User: Which surface of bacterial phosphohistidine phosphatase does this minibinder cover?

Target: MALMDLILWRHAEAEEGSPDIQRALTEKGHKQAKKMAQWLKARLPEDARILVSPAVRAQQTASALMQDFITVDEIAPEATPQAVLKAAGWPRAGGTVLIVGHQPTLGRVIGQLLTQENESWSVKKGAVWWLCNRKRGNTSETILRASIAPDLL

Starting binder: MSELEELQLDLEAAEENYEFYQKSVAKYGGSEKAQKRTKKSYLKNKKFFEEQIKEAKEKEAKQ

Predicted complex (target, then binder):
């Protein structure tokens, strides 16, 4: 009775510059996104919900996977872990959700779900962390199914 | 909290999450394909929770 899968995807390497929201992927960033998109495409369920930050770098990262995603303000840079979880509908809404977002927020989500501590885990540019929720009686547990970065692909 | 109450919360969460997505789509002009994908996910989850709720009610009625 796994209830939900939550897949966290940090945007790939981006150019320096301003305004922050407009920073685009580097050439290396596009390659990172493409590699990870191929890995995800082979494994994502057909009906996965895909939520992407409005930042250009996140939009471009997600576009390597597909164009049919939902842009969500609540996961923009500086989003709280709670905003990301609410946007995903974690842990009760069901199904598979892919979030394309930012550090340090994604690392804080991971820390809260795996250790119940308010700490931030390292998430490399373009990397994916794949979590799932499972109920055991009146309690739930979070399982880390995969953690993978583009340089290993 | 009972199994039935838990399942009702799950169904409510799925509905609230779908409404959230519809608002985001309205704001950014989401593609027809993005909307279809999100709706398909919601309807699948809704059917699953409704089936579980029906089964839970039947168990309670037989006790």

Model: Mostly loops, plus neighboring strand and helix residues. Binder helix 1 runs from target R92 past A87 and L51 to D73, while helix 2 crosses the target's acidic D68, E46 and D47 toward G94. All structures and outcomes here are computed, with no experimental check.

User: What happens with A14I and T38D?

Model: Binder A14 rests on target A93, and binder T38 grazes target I70. The design is computed to be unfavorable relative to the start, so it is dropped. I14 still meets A93, while D38 lies against target R49, which loses its hydrogen bond to binder Y21. The new carboxylate may disturb that arginine, though neither edit is isolated.

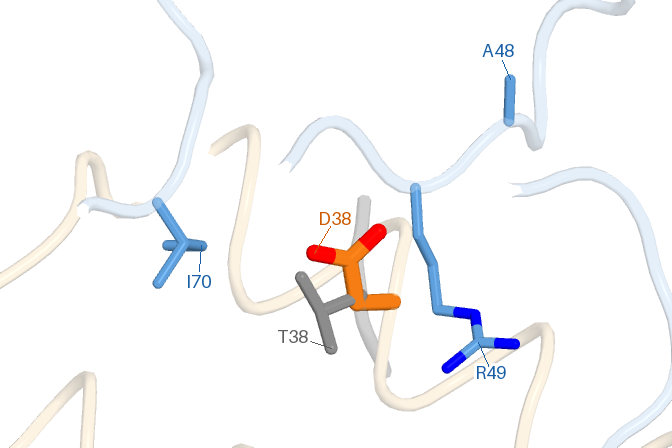
T38D near target A48, R49 and I70, with the old side chain gray, the new one orange and target residues blue. Each close-up shows one of several predicted models, with close polar atoms joined by dashes; the description keeps to bonds found in a majority of the models.

User: And K40R with N45D?

Model: K40 forms a salt bridge with target E46 and touches D47; N45 hydrogen-bonds to the target backbone at A93, G94 and G95. This pair is computed to be strongly unfavorable. R40 only brushes its partners, and D45 touches G94 without those bonds, plausibly because aspartate cannot donate hydrogen bonds to backbone carbonyls.

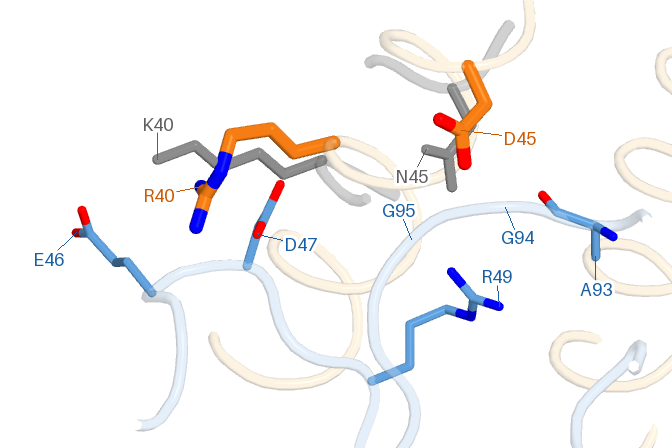
N45D and K40R with target E46, D47 and A93 to G95.

User: What about L9F, V25A and K27R?

Model: L9 lies against target R92, V25 against target I70, and K27 pairs with target D73. Together the edits are computed to be unfavorable. R27 bridges to both target D73 and E74, but F9 and A25 hardly reach their partners, and binder E6 loses its salt bridge to R92. Those losses may outweigh the added charge pair.

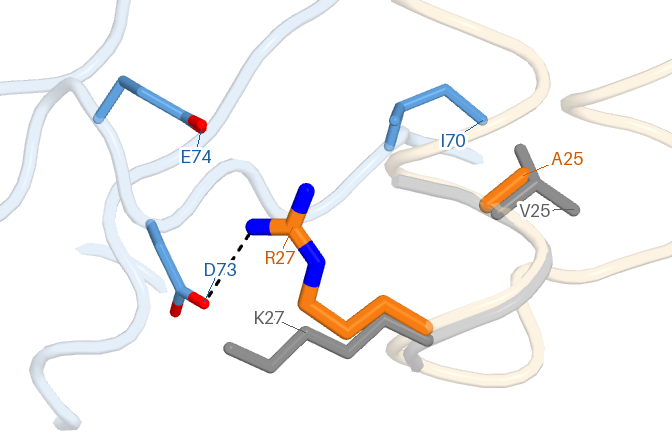
K27R and V25A beside target I70, D73 and E74.

User: How do E6D and L9E fare?

Model: Both original residues engage target R92, and E6 also pairs with target K135. The result is computed to be highly unfavorable. Neither replacement holds a lasting contact, despite the nearby positive charge. Aspartate may be too short, while glutamate gives up the leucine's nonpolar surface.

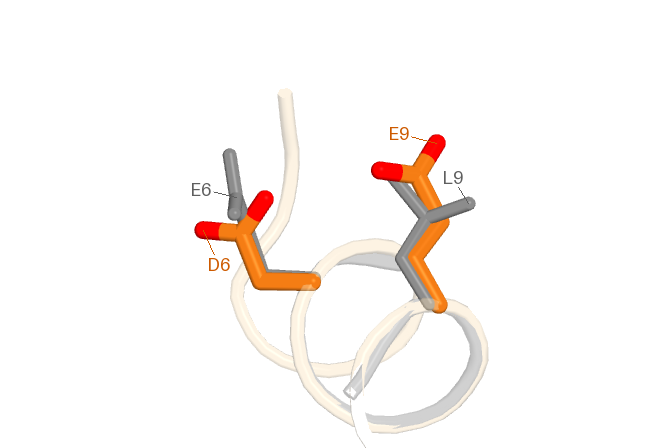
E6D and L9E, with the old binder overlaid on the new pose and no target residue near enough to draw.

User: Suppose the edits are L9D, F20Y and K44R.

Model: L9 touches target R92, F20 sits on target V72, E74 and A87, and K44 pairs with target D47. This design is computed to be strongly unfavorable. The binder cannot be placed reliably, so contacts offer no explanation, though an acid at position 9 is again a suspect.

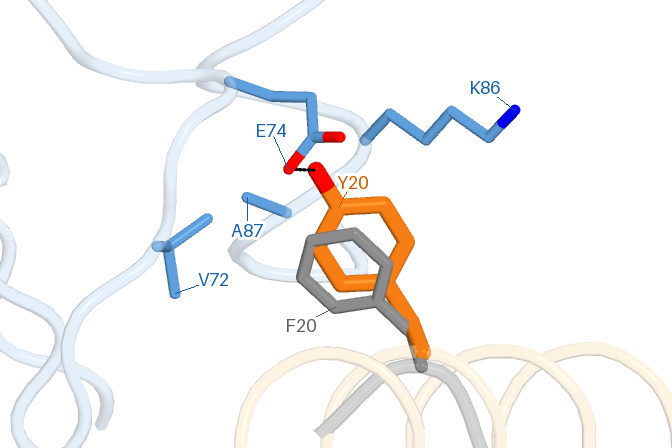
F20Y among target V72, E74, K86 and A87.

User: What do N17L, K33Y and R37M do?

Model: N17 hydrogen-bonds to the backbone of target A87. K33 and R37 both meet target D68, with R37 also bonding to the target's E46 backbone. The combination is computed to be unfavorable. L17 touches only target G89 and M37 only target D47, while Y33 takes over the E46 bond. Losing the N17 hydrogen bond and R37's salt bridge to D68 probably contributes.

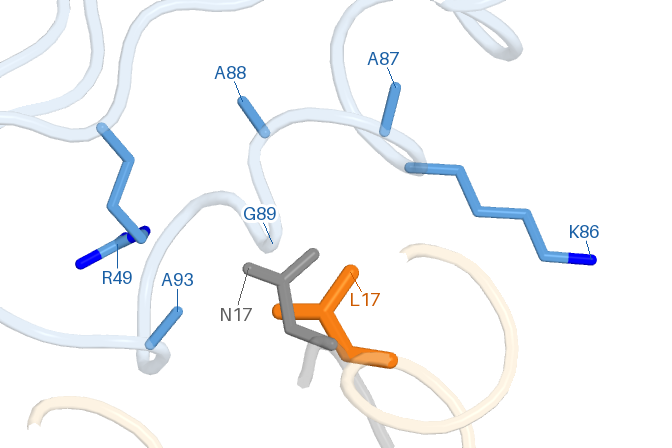
N17L near target R49, A87, G89 and A93.

User: And K33Y paired with N17M?

Model: Again K33 starts on target D68, and N17 on target A87, G89 and A93. The pairing is computed to be very unfavorable, leaving no dependable placement to interpret. Both designs with a nonpolar residue 17 suffer, hinting that the amide matters, but both also contain K33Y.

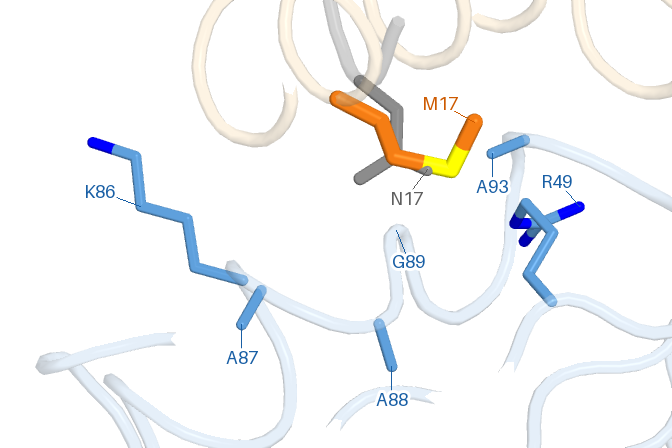
N17M with target R49, A87, G89 and A93.

User: What comes of A34Q and K40Y?

Model: A34 nestles against target D68 and F69, and K40 pairs with target E46. These edits are computed to be strongly unfavorable. Q34 additionally reaches target I70, but Y40 has no stable partner, and binder Y21 loses its hydrogen bonds. The missing salt bridge or a shift caused by added bulk could be responsible.

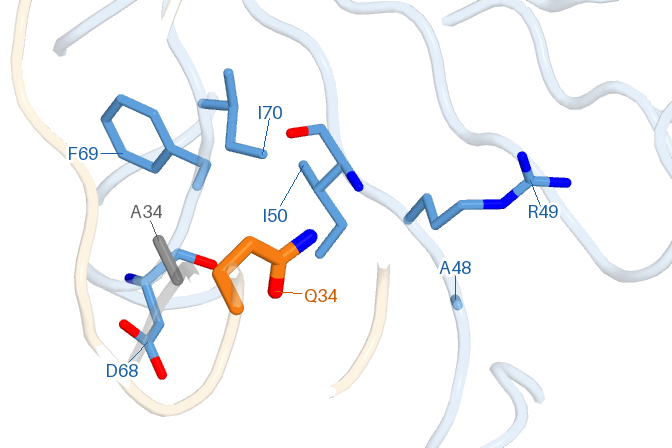
A34Q beside target D68, F69 and I70.

User: How about A14K, R37A and K44L?

Model: A14 touches target A93, while R37 and K44 form salt bridges with target D68 and D47, respectively. The set is computed to be highly unfavorable. No trustworthy bound arrangement emerges, so it is only a guess that removing positive charges opposite the acidic patch does the damage.

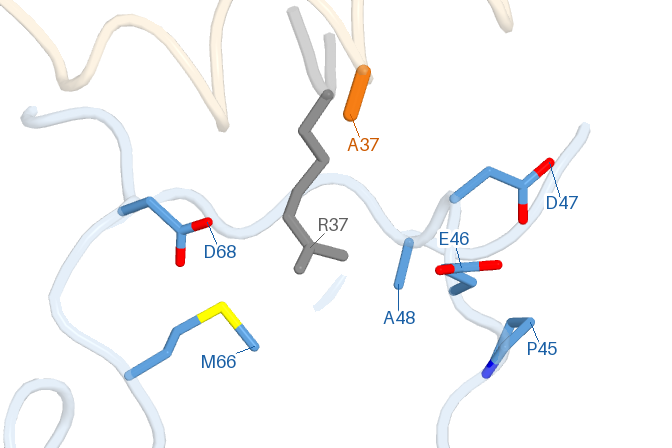
R37A near target E46, A48, M66 and D68.

User: What about M1L and K33R?

Model: Binder M1 has no regular target partner, and K33 leans on target D68. The change is computed to be about neutral, leaving the start as the best design so far. L1 stays unengaged and R33 keeps the D68 contact, as might be expected when charge is preserved.

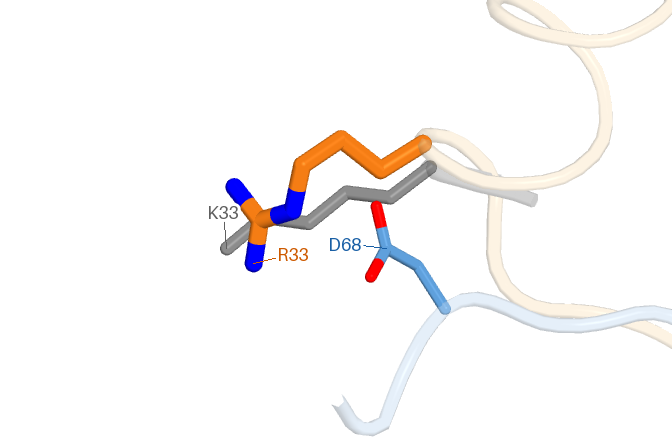
K33R next to target D68.

User: And D10W with A13I?

Model: D10 forms a salt bridge with target R92, and A13 lies against the same arginine. This design is computed to be strongly unfavorable. W10 spreads over target W90, P91 and R92, but binder I13, L9 and A14 lose their contacts. The bulkier side chains may push this stretch of helix away.

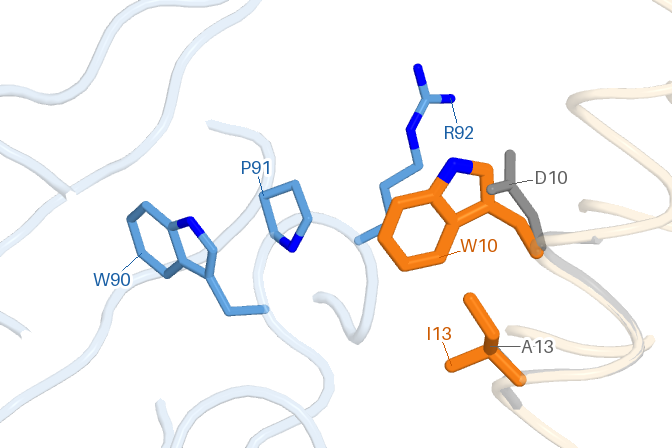
D10W and A13I by target W90, P91 and R92, with the old binder overlaid on the new pose.

User: What happens with Y21L, V25A and N45Q?

Model: Y21 touches target L51 and hydrogen-bonds to target R49 and the A87 backbone. V25 meets target I70, and N45 bonds to the target's A93 to G95 backbone. The design is computed to be favorable and becomes the best design so far, carrying all three edits forward.

L21 keeps the L51 contact, A25 skims I70, and Q45 lies along G94 and G95. New hydrogen bonds join binder N17 to target R49 and binder S41 to the target's D47 backbone. The smaller leucine may let its neighbors settle in, although no edit can be credited alone.

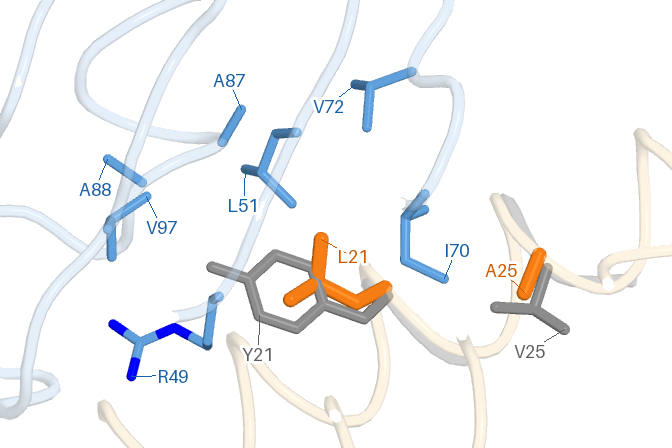
Y21L and V25A near target R49, L51, I70 and A87.

User: From there, what do L21F, S41L and Q45R do?

Model: L21 touches target L51, S41 hydrogen-bonds to target D47 and R49, and Q45 covers target G94 and G95. Against the new best, this is computed to be strongly unfavorable. F21 adds target I70 and R45 bonds to the target's A93 backbone, but L41 merely grazes D47. Losing the serine's small size and hydrogen bonds is a plausible cost.

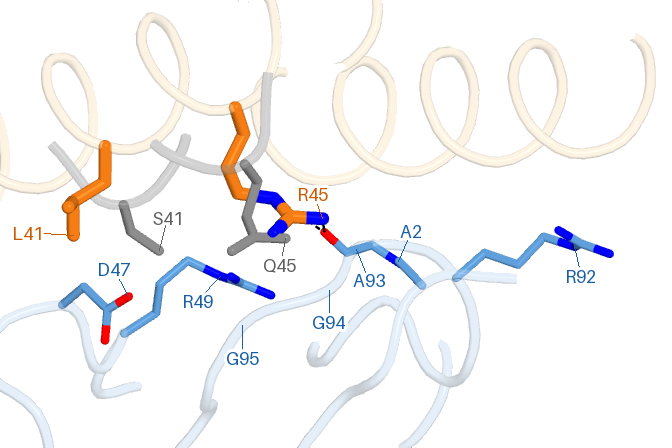
Q45R and S41L with target D47, R49 and A93 to G95.

User: How do D10N, F20Y and A34L compare?

Model: D10 pairs with target R92, F20 rests on target V72, E74 and A87, and A34 meets target D68 and F69. The outcome is computed to be essentially unchanged, and the edits are not kept. N10 hydrogen-bonds to R92, Y20 to E74, and L34 reaches target I70, but binder R37 loses its D68 salt bridge. Gains and losses may cancel.

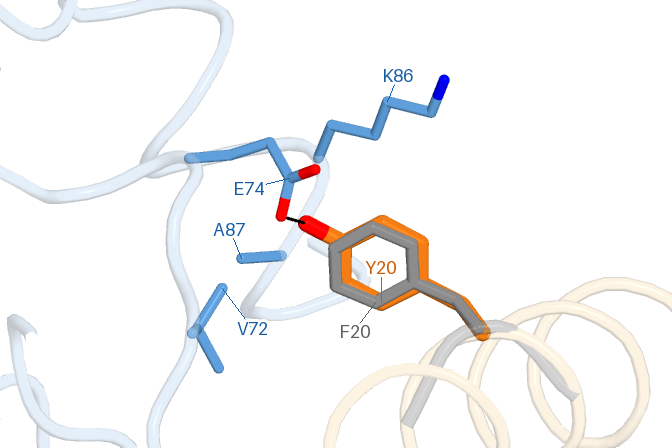
F20Y beside target V72, E74, K86 and A87.

User: And E6K with L21F?

Model: E6 holds target R92 through a salt bridge and a backbone hydrogen bond, and L21 touches target L51. The pair is computed to be unfavorable. K6 keeps the backbone bond and reaches target N138, while F21 adds target R49. Placing a positive charge beside R92 may hurt, as may the larger ring; binder R37 also loses its salt bridge to target D68.

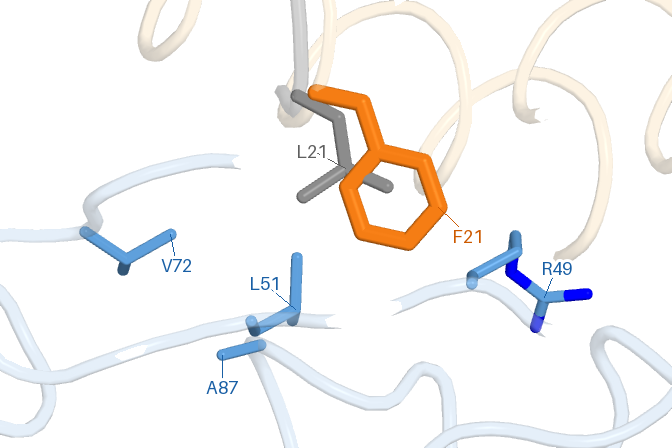
L21F among target R49, L51, V72 and A87.

User: What about D10N and G30A?

Model: D10 pairs with target R92, while G30, in the loop between the binder's helices, has no lasting contact. These edits are computed to be favorable, and both join the best design so far. N10 hydrogen-bonds to R92, A30 lightly touches target F69 and I70, and binder Y28 gains contact with target P54. Alanine may steady the loop, but its share cannot be separated from that of D10N.

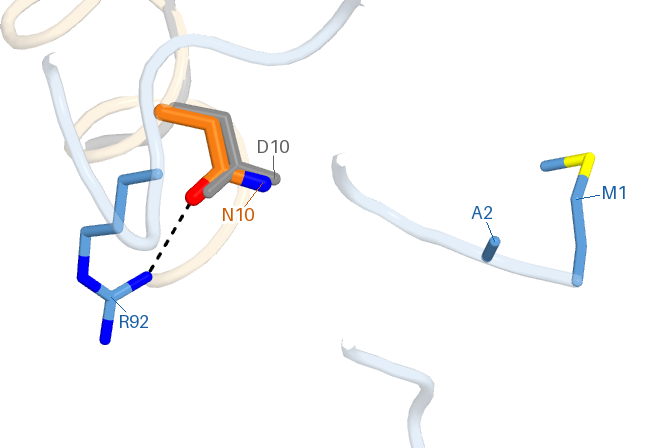
D10N near target M1, A2 and R92.

User: What follows from E6V, S24I and A30G?

Model: E6 pairs with target R92, S24 skims target I70 to V72 and E74, and A30 brushes target F69 and I70. The design is computed to be highly unfavorable and is discarded. V6 scarcely reaches R92, and G30 disengages. I24 presses on V72, while binder F20 loses target V72 and E74, and binder Y28 loses target P54. Crowding, a looser loop and the missing salt bridge could each contribute.

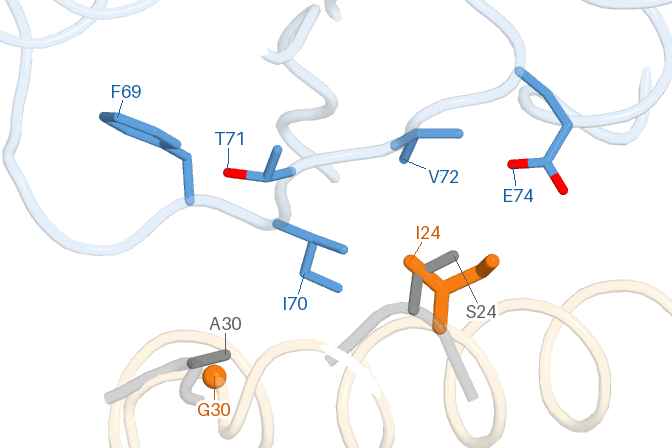
S24I and A30G beside target F69 to V72 and E74.

User: Which design is best overall?

Model: The one carrying D10N, Y21L, V25A, G30A and N45Q, which is computed to be favorable relative to the start and has a confidently predicted interface.

Final binder: MSELEELQLNLEAAEENYEFLQKSAAKYGASEKAQKRTKKSYLKQKKFFEEQIKEAKEKEAKQ

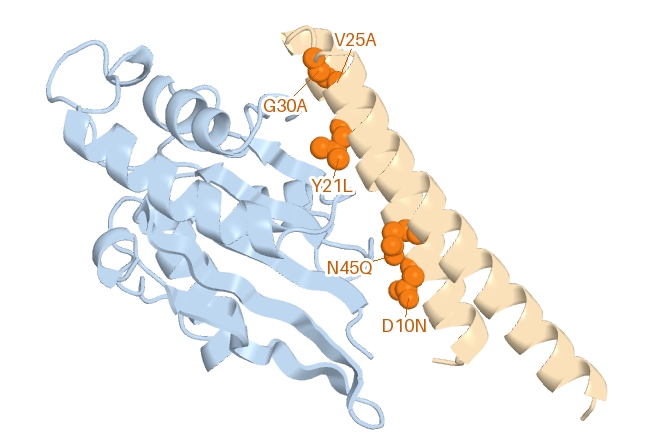
The whole final complex, with the target pale blue, the binder pale orange and side chains that differ from the start as orange spheres.

User: So what does this target want from a binder?

Model: Since the edits come in groups, single-position preferences are inferences. Around target R92, the predictions favor binder E6, nonpolar L9, polar N10 and small A13. In the middle, they favor an amide at binder 17 for target R49 and A87, an aromatic at 20 for target V72, and leucine at 21 for target L51. Binder K27 and Y28 engage target D73, with small residues nearby at 24, 25 and 30.

On helix 2, they favor positive side chains at 33, 37, 40 and 44 facing the acidic patch, a small hydrogen-bonding residue at 41, and a neutral amide at 45 against target G94 and G95. They disfavor designs with an acid at 9, bulk at 10 and 13, nonpolar replacements at 17 or 41, or a charge at 45.